# A minibinder against transcription elongation factor GreA

The binder covers a surface of Flavobacterium johnsoniae GreA that runs from helices rich in charged side chains, across an exposed loop, to a largely hydrophobic patch of strands and loops.

Target sequence: MSKVSYYTADGLKKLKDELEHLKSVMRPKASQDIADARDKGDLSENAEYDAAKEAQGLLEMRIAKLEEVYANARLIDESQLDVSKVLVLSNVKIKNQSNGMEMKYTLVAESEADLKTGKISVTSPIGKGLLGKSVGEIAEITVPNGTLKFEILEITRE

Starting binder, 82 residues in three helices: GGRERRRRERREFYVEVMITDVFDILLEFINLEPGERERAREVAEEGVRKVKKLLRLTEDEDHKEDLQDLHAHFDMFFPLPQ

Folding the sequences together gives this model.
């Protein structure tokens, strides 16, 4: 049974736009970079060729991942999003109490996690610690390297 | 010339793709359970090494910003000693 993932309309558009960019811009460029590196001669000693092949492989893996996510995506009724507490699909701005650094994340289902786009899983230690919190609360989260303390600064929707 | 421009463009394209790879390393790091302390250190060290390598390679300011953001993410999730 296919796994269903829920998105706001804006979130789904961002996903579609990234997938289109990867397929229409990045994929052809990766192919061209391999061809350009090959034209330099001895491929067995060509660091540019090796790098181009590595980049192509990673790019294709990302495209395949995002195609699967997009194929299983469903829109959620945005009128149901409650911003008084951190919930799934909340955009949360947090502040690390130890160093003052601020970050903004969207809490998503585990299959949706993608830190490049700011999405963390609700099942991760950090996601679990943020769920249910209100603005002004401090989330204390035990991770392998110690205890993290994050203040919830802001809760919005996409 | 044109060949030099294309070589720079290939380098920055490599950096762009590798930035995604480092985000995946960070994702692995934040998903580790509390009992996986040594694995957490290994993954964080690998991620930071890659960020520093890519920062030395890139001349693109947008890529530098992404890499600095990645470094900040590792700092965010890496508890500081008192």
């Amino acid at each position: 049974m296919s796994k269903v993932s829920y998105y706001t309309a804006d979130g789904l558009k961002k996903l579609k736009d990234e997938l289109e960019h990867l397929k229409s811009v990045m994929r052809p460029k990766a192919s061209q970079d391999i061809a350009d590196a090959r034209d330099k001669g001895d491929l067995s000693e060509n660091a540019e060729y090796d790098a181009a092949k590595e980049a192509q492989g990673l790019l294709e893996m990302r495209i395949a991942k995002l195609e699967e996510v997009y194929a299983n995506a469903r829109l959620i009724d945005e009128s149901q999003l409650d911003v008084s507490k951190v919930l799934v699909l909340s955009n949360v701005k947090i502040k690390n109490q130890s160093n003052g650094m601020e970050m903004k994340y969207t809490l998503v289902a585990e299959s949706e996690a993608d830190l490049k786009t700011g999405k963390i899983s609700v099942t991760s230690p950090i996601g679990k610690g943020l769920l249910g919190k209100s603005v002004g609360e401090i989330a204390e989260i035990t991770v392998p390297n110690g205890t993290l303390k994050f203040e919830i600064l802001e809760i919005t929707r996409e | 010339g044109g060949r030099e421009r294309r070589r720079r463009e290939r380098r920055e394209f490599y950096v762009e793709v590798m930035i995604t790879d480092v985000f995946d390393i960070l994702l692995e790091f934040i998903n580790l359970e509390p009992g996986e302390r040594e694995r957490a250190r290994e993954v964080a060290e690998e991620g930071v090494r890659k960020v520093k390598k890519l920062l030395r390679l890139t001349e693109d300011e947008d890529h530098k910003e992404d890499l600095q953001d990645l470094h900040a993410h590792f700092d965010m999730f890496f508890p500081l000693p008192q």

All structures and binding effects here are computed, and it would take experiments to confirm them. Each variant is made from and compared with the reference, meaning the best design so far. Target residues are labelled GreA; all others belong to the binder.

## Helix 1 aromatics

The mutation p.Phe13His replaces a ring that rests on GreA Met26, Lys29 and Ala30. It is predicted to be tolerated, and the reference stays. His13 trades that packing for a hydrogen bond to GreA Asp33, perhaps an even exchange.

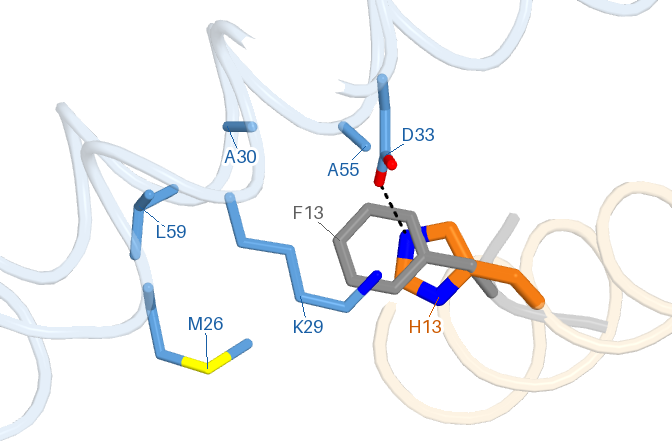
p.Phe13His near GreA Met26, Lys29, Ala30 and Asp33, with the old side chain gray, the new one orange and target residues blue. Only one of the repeated predictions is pictured each time, with dashes for its possible hydrogen bonds; some don't hold up in repeat predictions, and the text doesn't count them.

Further along, p.Phe23Tyr adds a hydroxyl to a ring lying against GreA Leu115 and Lys116. This is a predicted gain and becomes the reference. Tyr23 keeps the same partners, while Thr20 loses GreA Lys116. The hydroxyl may suit a partly exposed site, but the contacts do not explain the gain.

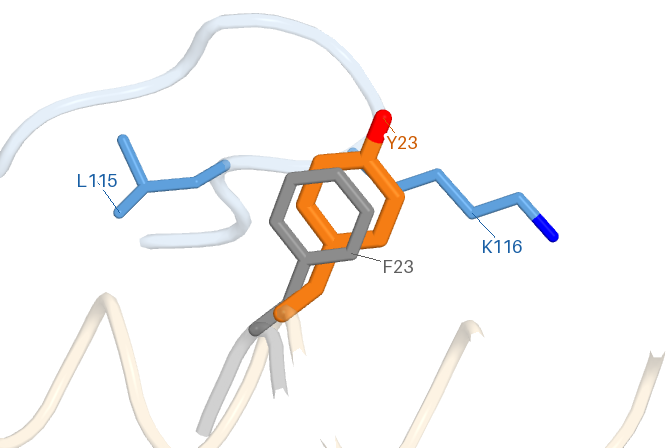
p.Phe23Tyr beside GreA Leu115 and Lys116.

## Around the target's strands and loops

In helix 3, p.Ala72Trp enlarges a residue that grazes GreA Met101 and Met103, while p.Pro79Phe replaces a loop proline touching GreA Asn145 and Leu148. The variant is inferior by the score. It cannot be placed reliably on the target, so crowding by the larger rings is only a possibility.

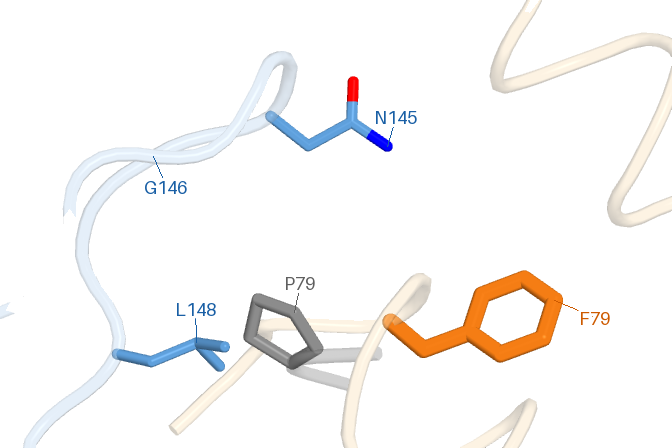
p.Pro79Phe with GreA Asn145, Gly146 and Leu148.

The pair p.Ile30Val and p.Leu32Val shortens Ile30, which meets GreA Leu115, Ile120 and Ile126 from helix 1, and loop residue Leu32, which brushes GreA Pro125 and Pro144. The modelled interaction is essentially unchanged. Val30 retains GreA Leu115 and Ile126, and Val32 settles on GreA Pro144, apparently preserving enough hydrophobic contact.

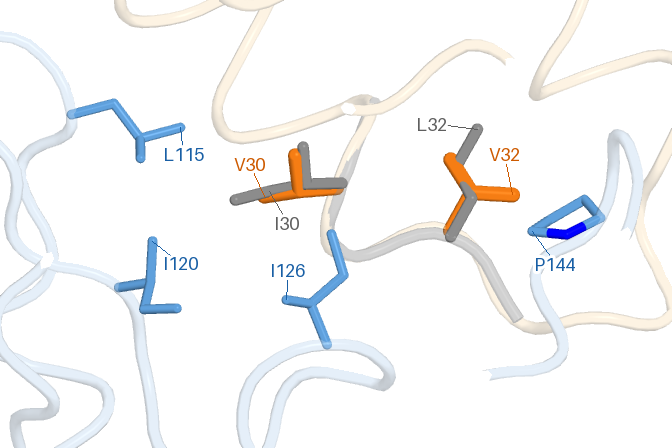
p.Ile30Val and p.Leu32Val among GreA Leu115, Ile120, Ile126 and Pro144.

Met18 in helix 1 lies against GreA Glu54, Ala55 and Leu58, and Met76 in helix 3 nestles among GreA Ile94, Asn96, Met101, Met103 and Phe150. Combining p.Met18Gly with p.Met76Glu gives a large predicted loss, with no dependable bound arrangement. Glycine may destabilize the helix, and burying glutamate is probably costly, but their effects cannot be separated.

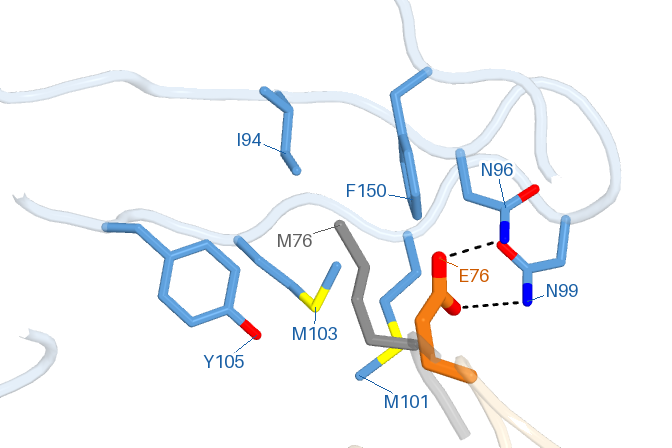
p.Met76Glu with GreA Ile94, Asn96, Met101, Met103 and Phe150.

The mutation p.Leu32Trp enlarges the residue skimming GreA Pro125 and Pro144, and p.Arg37Ile removes a helix 2 hydrogen bond to the GreA Pro144 backbone. The variant scores level with the reference. Trp32 spreads over GreA Pro125 and Thr142 to Pro144, and Ile37 touches GreA Pro144. Arg41 now bonds to that backbone, which may compensate.

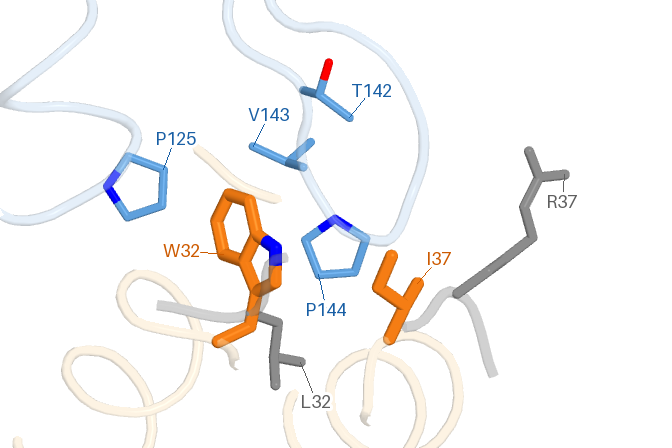
p.Leu32Trp and p.Arg37Ile near GreA Pro125, Thr142, Val143 and Pro144.

Next, p.Met18Leu alters the contact with GreA Glu54, Ala55 and Leu58, while p.His73Thr replaces a helix 3 ring that touches GreA Met103 and hydrogen-bonds to GreA Tyr105. The pair is predicted to be tolerated. Leu18 has no lasting partner and Thr73 only grazes GreA Met101, but the binder shifts. New contacts, including an Arg37 hydrogen bond to GreA Asn145, may make up the difference.

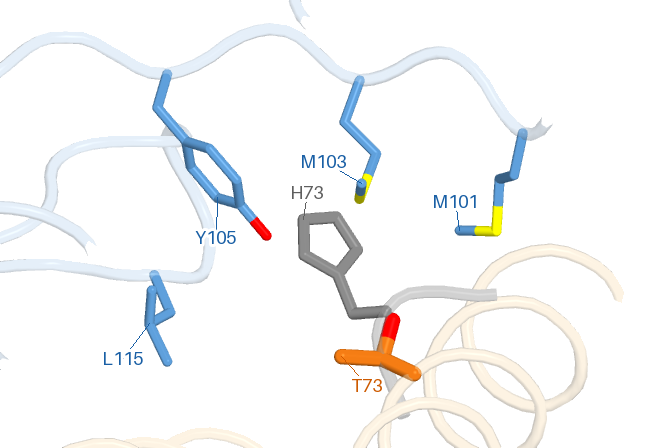
p.His73Thr with GreA Met101, Met103 and Tyr105.

Loop residue Glu33 lightly touches GreA Pro125, Lys128 and Pro144, as Ala72 does GreA Met101 and Met103. With p.Glu33Phe and p.Ala72Leu, the modelled interaction gets weaker. Phe33 rests on GreA Pro125 and Leu72 on GreA Met101, but His73 and Asp75 lose packing. Bulk at position 72 may disturb its neighbours, which would also fit the tryptophan variant, though neither isolates it.

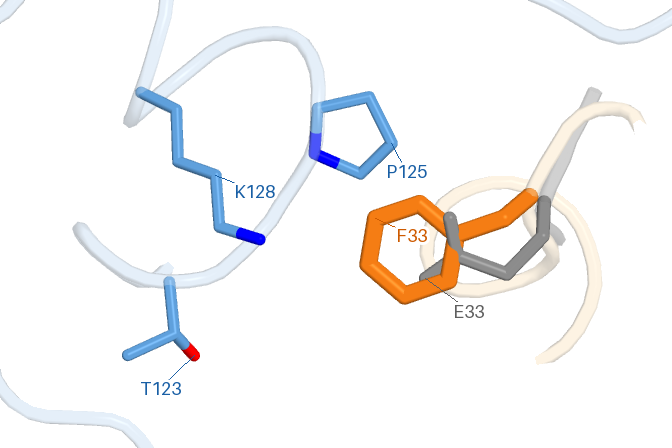
p.Glu33Phe near GreA Thr123, Pro125 and Lys128.

The variant with p.Leu32Tyr and p.His73Glu changes the leucine bordering GreA Pro125 and Pro144 and the histidine on GreA Met103 and Tyr105. Neither gain nor loss is predicted. Tyr32 remains peripheral, and Glu73 gives up packing but keeps the hydrogen bond to GreA Tyr105. Renewed contact between Thr20 and GreA Lys116 may offset the lost packing.

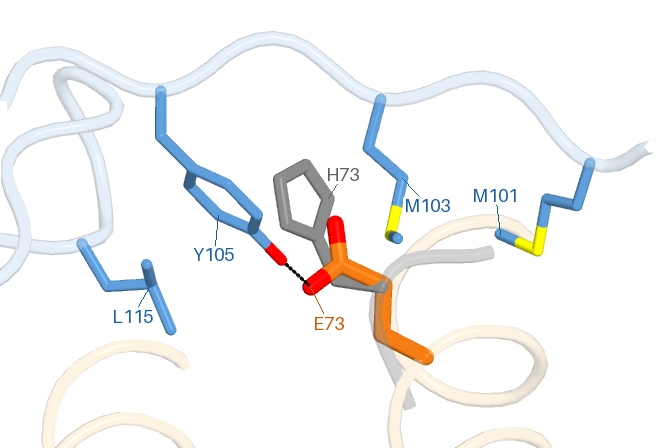
p.His73Glu beside GreA Met103 and Tyr105.

Aromatic rings enter through p.Ile30Trp, where isoleucine meets GreA Leu115, Ile120 and Ile126, and p.Asp75Tyr, where helix 3 touches GreA Met101. Together they are predicted to be damaging. Trp30 lies on GreA Pro125, Ile126 and Val143, and Tyr75 makes a backbone hydrogen bond with GreA Asn99. Pro34 and Ala40 lose their packing, suggesting that added bulk reseats this region.

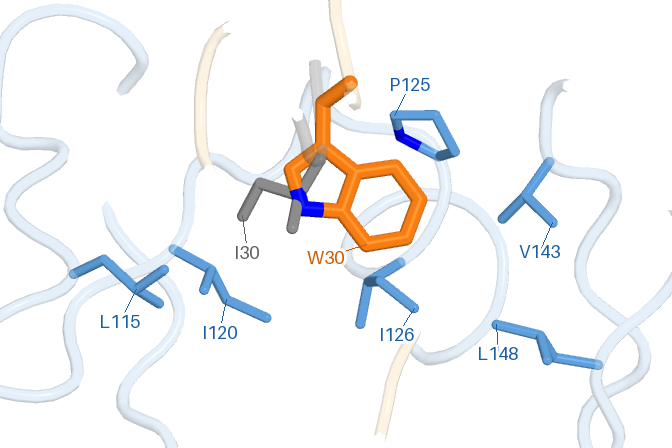
p.Ile30Trp among GreA Leu115, Pro125, Ile126 and Val143.

At the end of helix 1, p.Asn31Ser trims a residue just reaching GreA Ser124 and Pro125. The change is predicted to be neutral. Ser31 makes the same faint contacts, so this side chain probably contributes little.

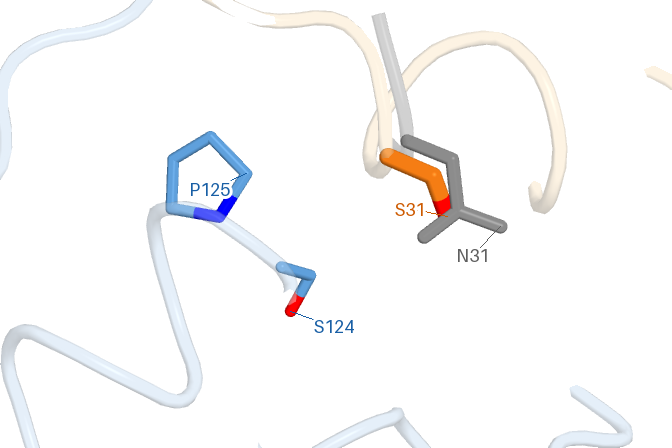
p.Asn31Ser beside GreA Ser124 and Pro125.

## The middle of the interface

Asp21 in helix 1 lies against GreA Leu58, and His73 against GreA Met103 and Tyr105. With p.Asp21Tyr and p.His73Gln, the modelled interaction gets much stronger, and both mutations enter the reference. Tyr21 also sits on GreA Leu58, plausibly a better partner for a ring than for a carboxylate. Gln73 keeps the histidine's contacts and adds a hydrogen bond to the GreA Leu115 backbone. Either mutation, or both, could be responsible.

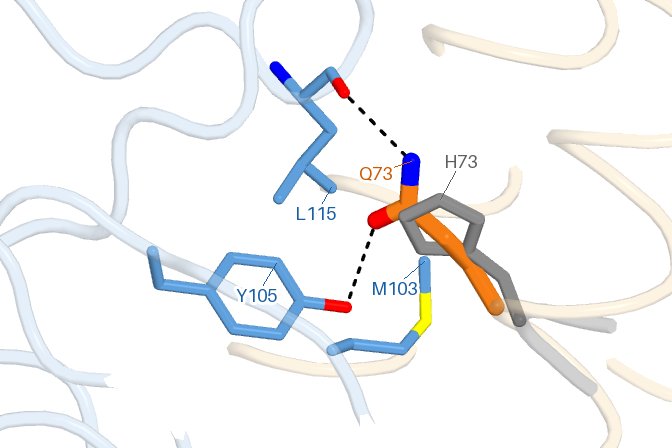
p.His73Gln with GreA Met103, Tyr105 and Leu115.

In helix 1, p.Phe29Leu changes a residue without a consistent target partner, and p.Ile30Met one that now touches only GreA Leu115. The variant is superior by the score and becomes the reference. Leu29 stays off the target, while Met30 reaches both GreA Tyr105 and Leu115. A flexible, unbranched chain may fit better here, although Leu29 could contribute indirectly.

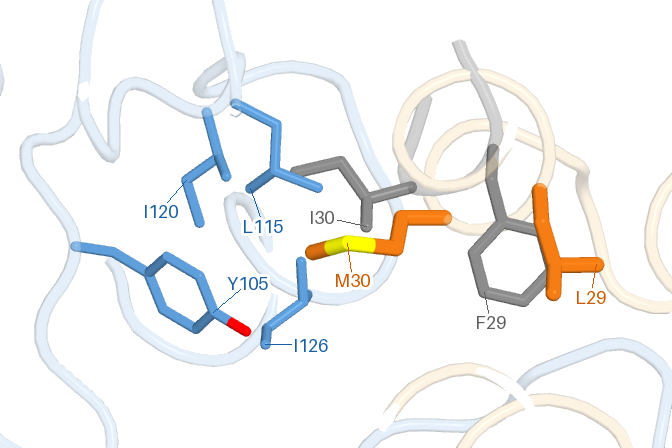
p.Ile30Met and p.Phe29Leu with GreA Tyr105, Leu115, Ile120 and Ile126.

## Binder loops and the face of helix 1

Arg37 now hydrogen-bonds to GreA Asn145 and the GreA Pro144 backbone, and Pro79 leans on that same asparagine. Introducing p.Arg37Gln and p.Pro79Gly brings a predicted loss. Gln37 keeps the backbone bond and touches GreA Pro144, but no longer bonds to GreA Asn145, which Gly79 scarcely reaches. A looser hold on this target loop is a likely cause.

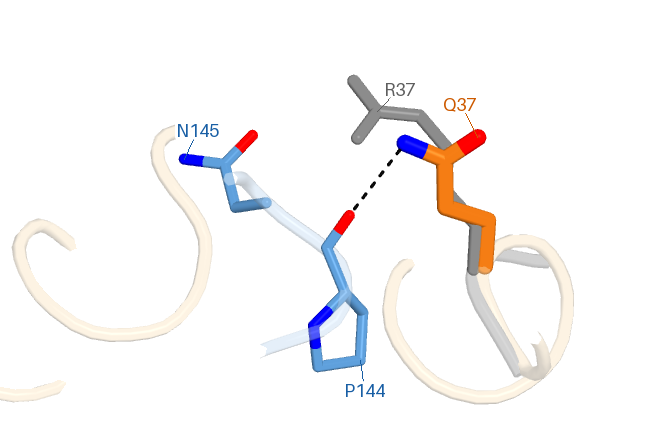
p.Arg37Gln near GreA Pro144 and Asn145.

The mutation p.Met18Arg replaces a contact with GreA Leu58, and p.Asp24Tyr removes a negative charge close to GreA Asp114. This variant is far inferior by the score. Arg18 forms a salt bridge with GreA Glu54 and Tyr24 a hydrogen bond with GreA Arg62, but Arg7, Arg10 and Phe13 each lose a contact. The new polar pairs may pull helix 1 out of place.

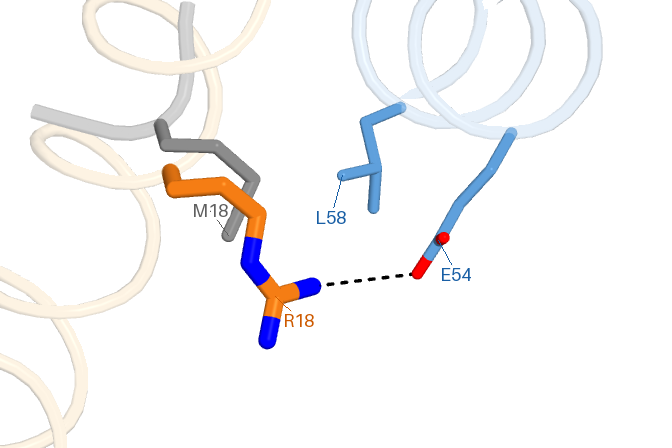
p.Met18Arg beside GreA Glu54 and Leu58.

The pair p.Asn31Ile and p.Pro34Phe replaces an asparagine skimming GreA Ser121, Ser124 and Pro125 and a loop proline seated on GreA Thr142 and Val143. The modelled interaction gets much weaker. Ile31 stays marginal, Phe34 retains only GreA Thr142, and Arg37 loses its bond to GreA Asn145. Proline's rigidity may be what shapes this binder loop.

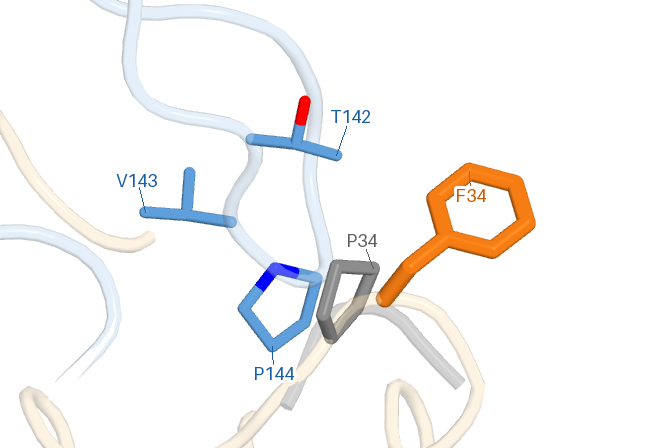
p.Pro34Phe with GreA Thr142, Val143 and Pro144.

On its own, p.Tyr23Trp enlarges the ring against GreA Leu115 and Lys116. It is predicted to be damaging. Trp23 keeps both partners, so the contacts offer no clear explanation; tyrosine's size and hydroxyl may simply fit better.

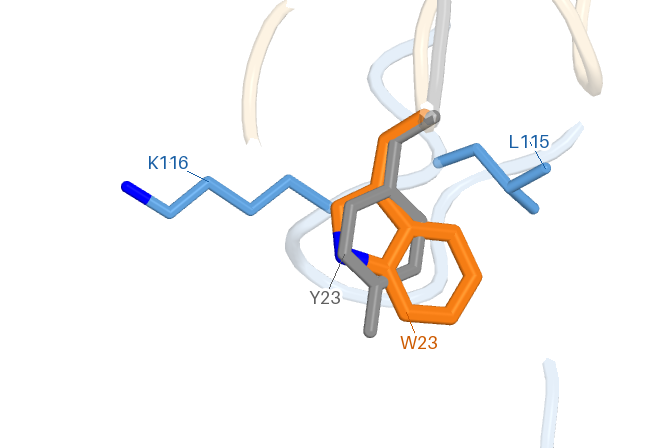
p.Tyr23Trp beside GreA Leu115 and Lys116.

In the binder's loops, p.Glu36Met changes a residue grazing GreA Pro144, and p.Phe78Thr removes a ring covering GreA Pro144 and Asn145. The predicted loss is large. Met36 remains peripheral, Thr78 hardly reaches GreA Asn145, and Arg37 loses its bond there. Lost aromatic packing is a plausible cause, though it is not tested alone.

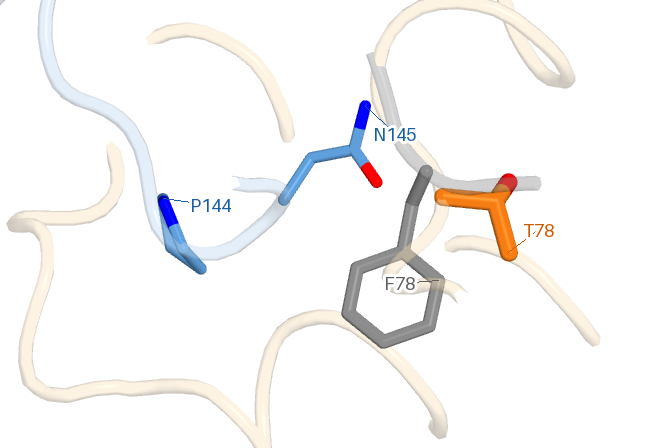
p.Phe78Thr near GreA Pro144 and Asn145.

## The whole interface

The best design carries p.Asp21Tyr, p.Phe23Tyr, p.Phe29Leu, p.Ile30Met and p.His73Gln. It is far superior to the start by the score, and its interface is predicted with confidence.

Final sequence: GGRERRRRERREFYVEVMITYVYDILLELMNLEPGERERAREVAEEGVRKVKKLLRLTEDEDHKEDLQDLHAQFDMFFPLPQ

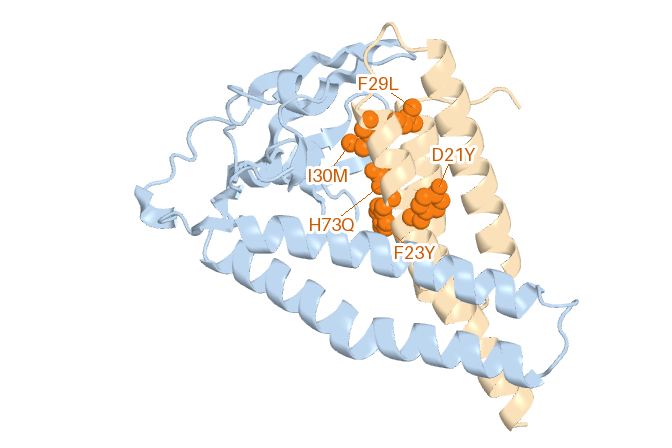
The final complex, with GreA pale blue, the binder pale orange and side chains that differ from the start as orange spheres.

Along helix 1, the predictions favor tyrosine at position 23 against GreA Leu115 and Lys116, the only gain traced to a single mutation. As parts of pairs, they also favor Tyr21 on GreA Leu58 and flexible, hydrophobic Met30 on GreA Tyr105 and Leu115. Arg7 and Arg10, never varied, supply salt bridges to the acidic patch at GreA Asp36 and Glu48.

Over the strands, the favored design keeps hydrophobic Met76 among GreA Met101, Met103 and Phe150, with small Ala72 and neutral, polar Gln73 nearby. Gln73 touches only GreA Met101 in the final model, so its earlier hydrogen bonds are uncertain. Rigid Pro34, hydrogen-bonding Arg37, aromatic Phe78 and Pro79 hold the stretch from GreA Thr142 to Asn145.

The predictions disfavor tryptophan at binder position 23. On the less direct evidence of paired mutations, they also disfavor tryptophan at 30, bulk at 72, glycine or arginine at 18, a negative charge at 76, and replacing Pro34, Phe78 or Pro79.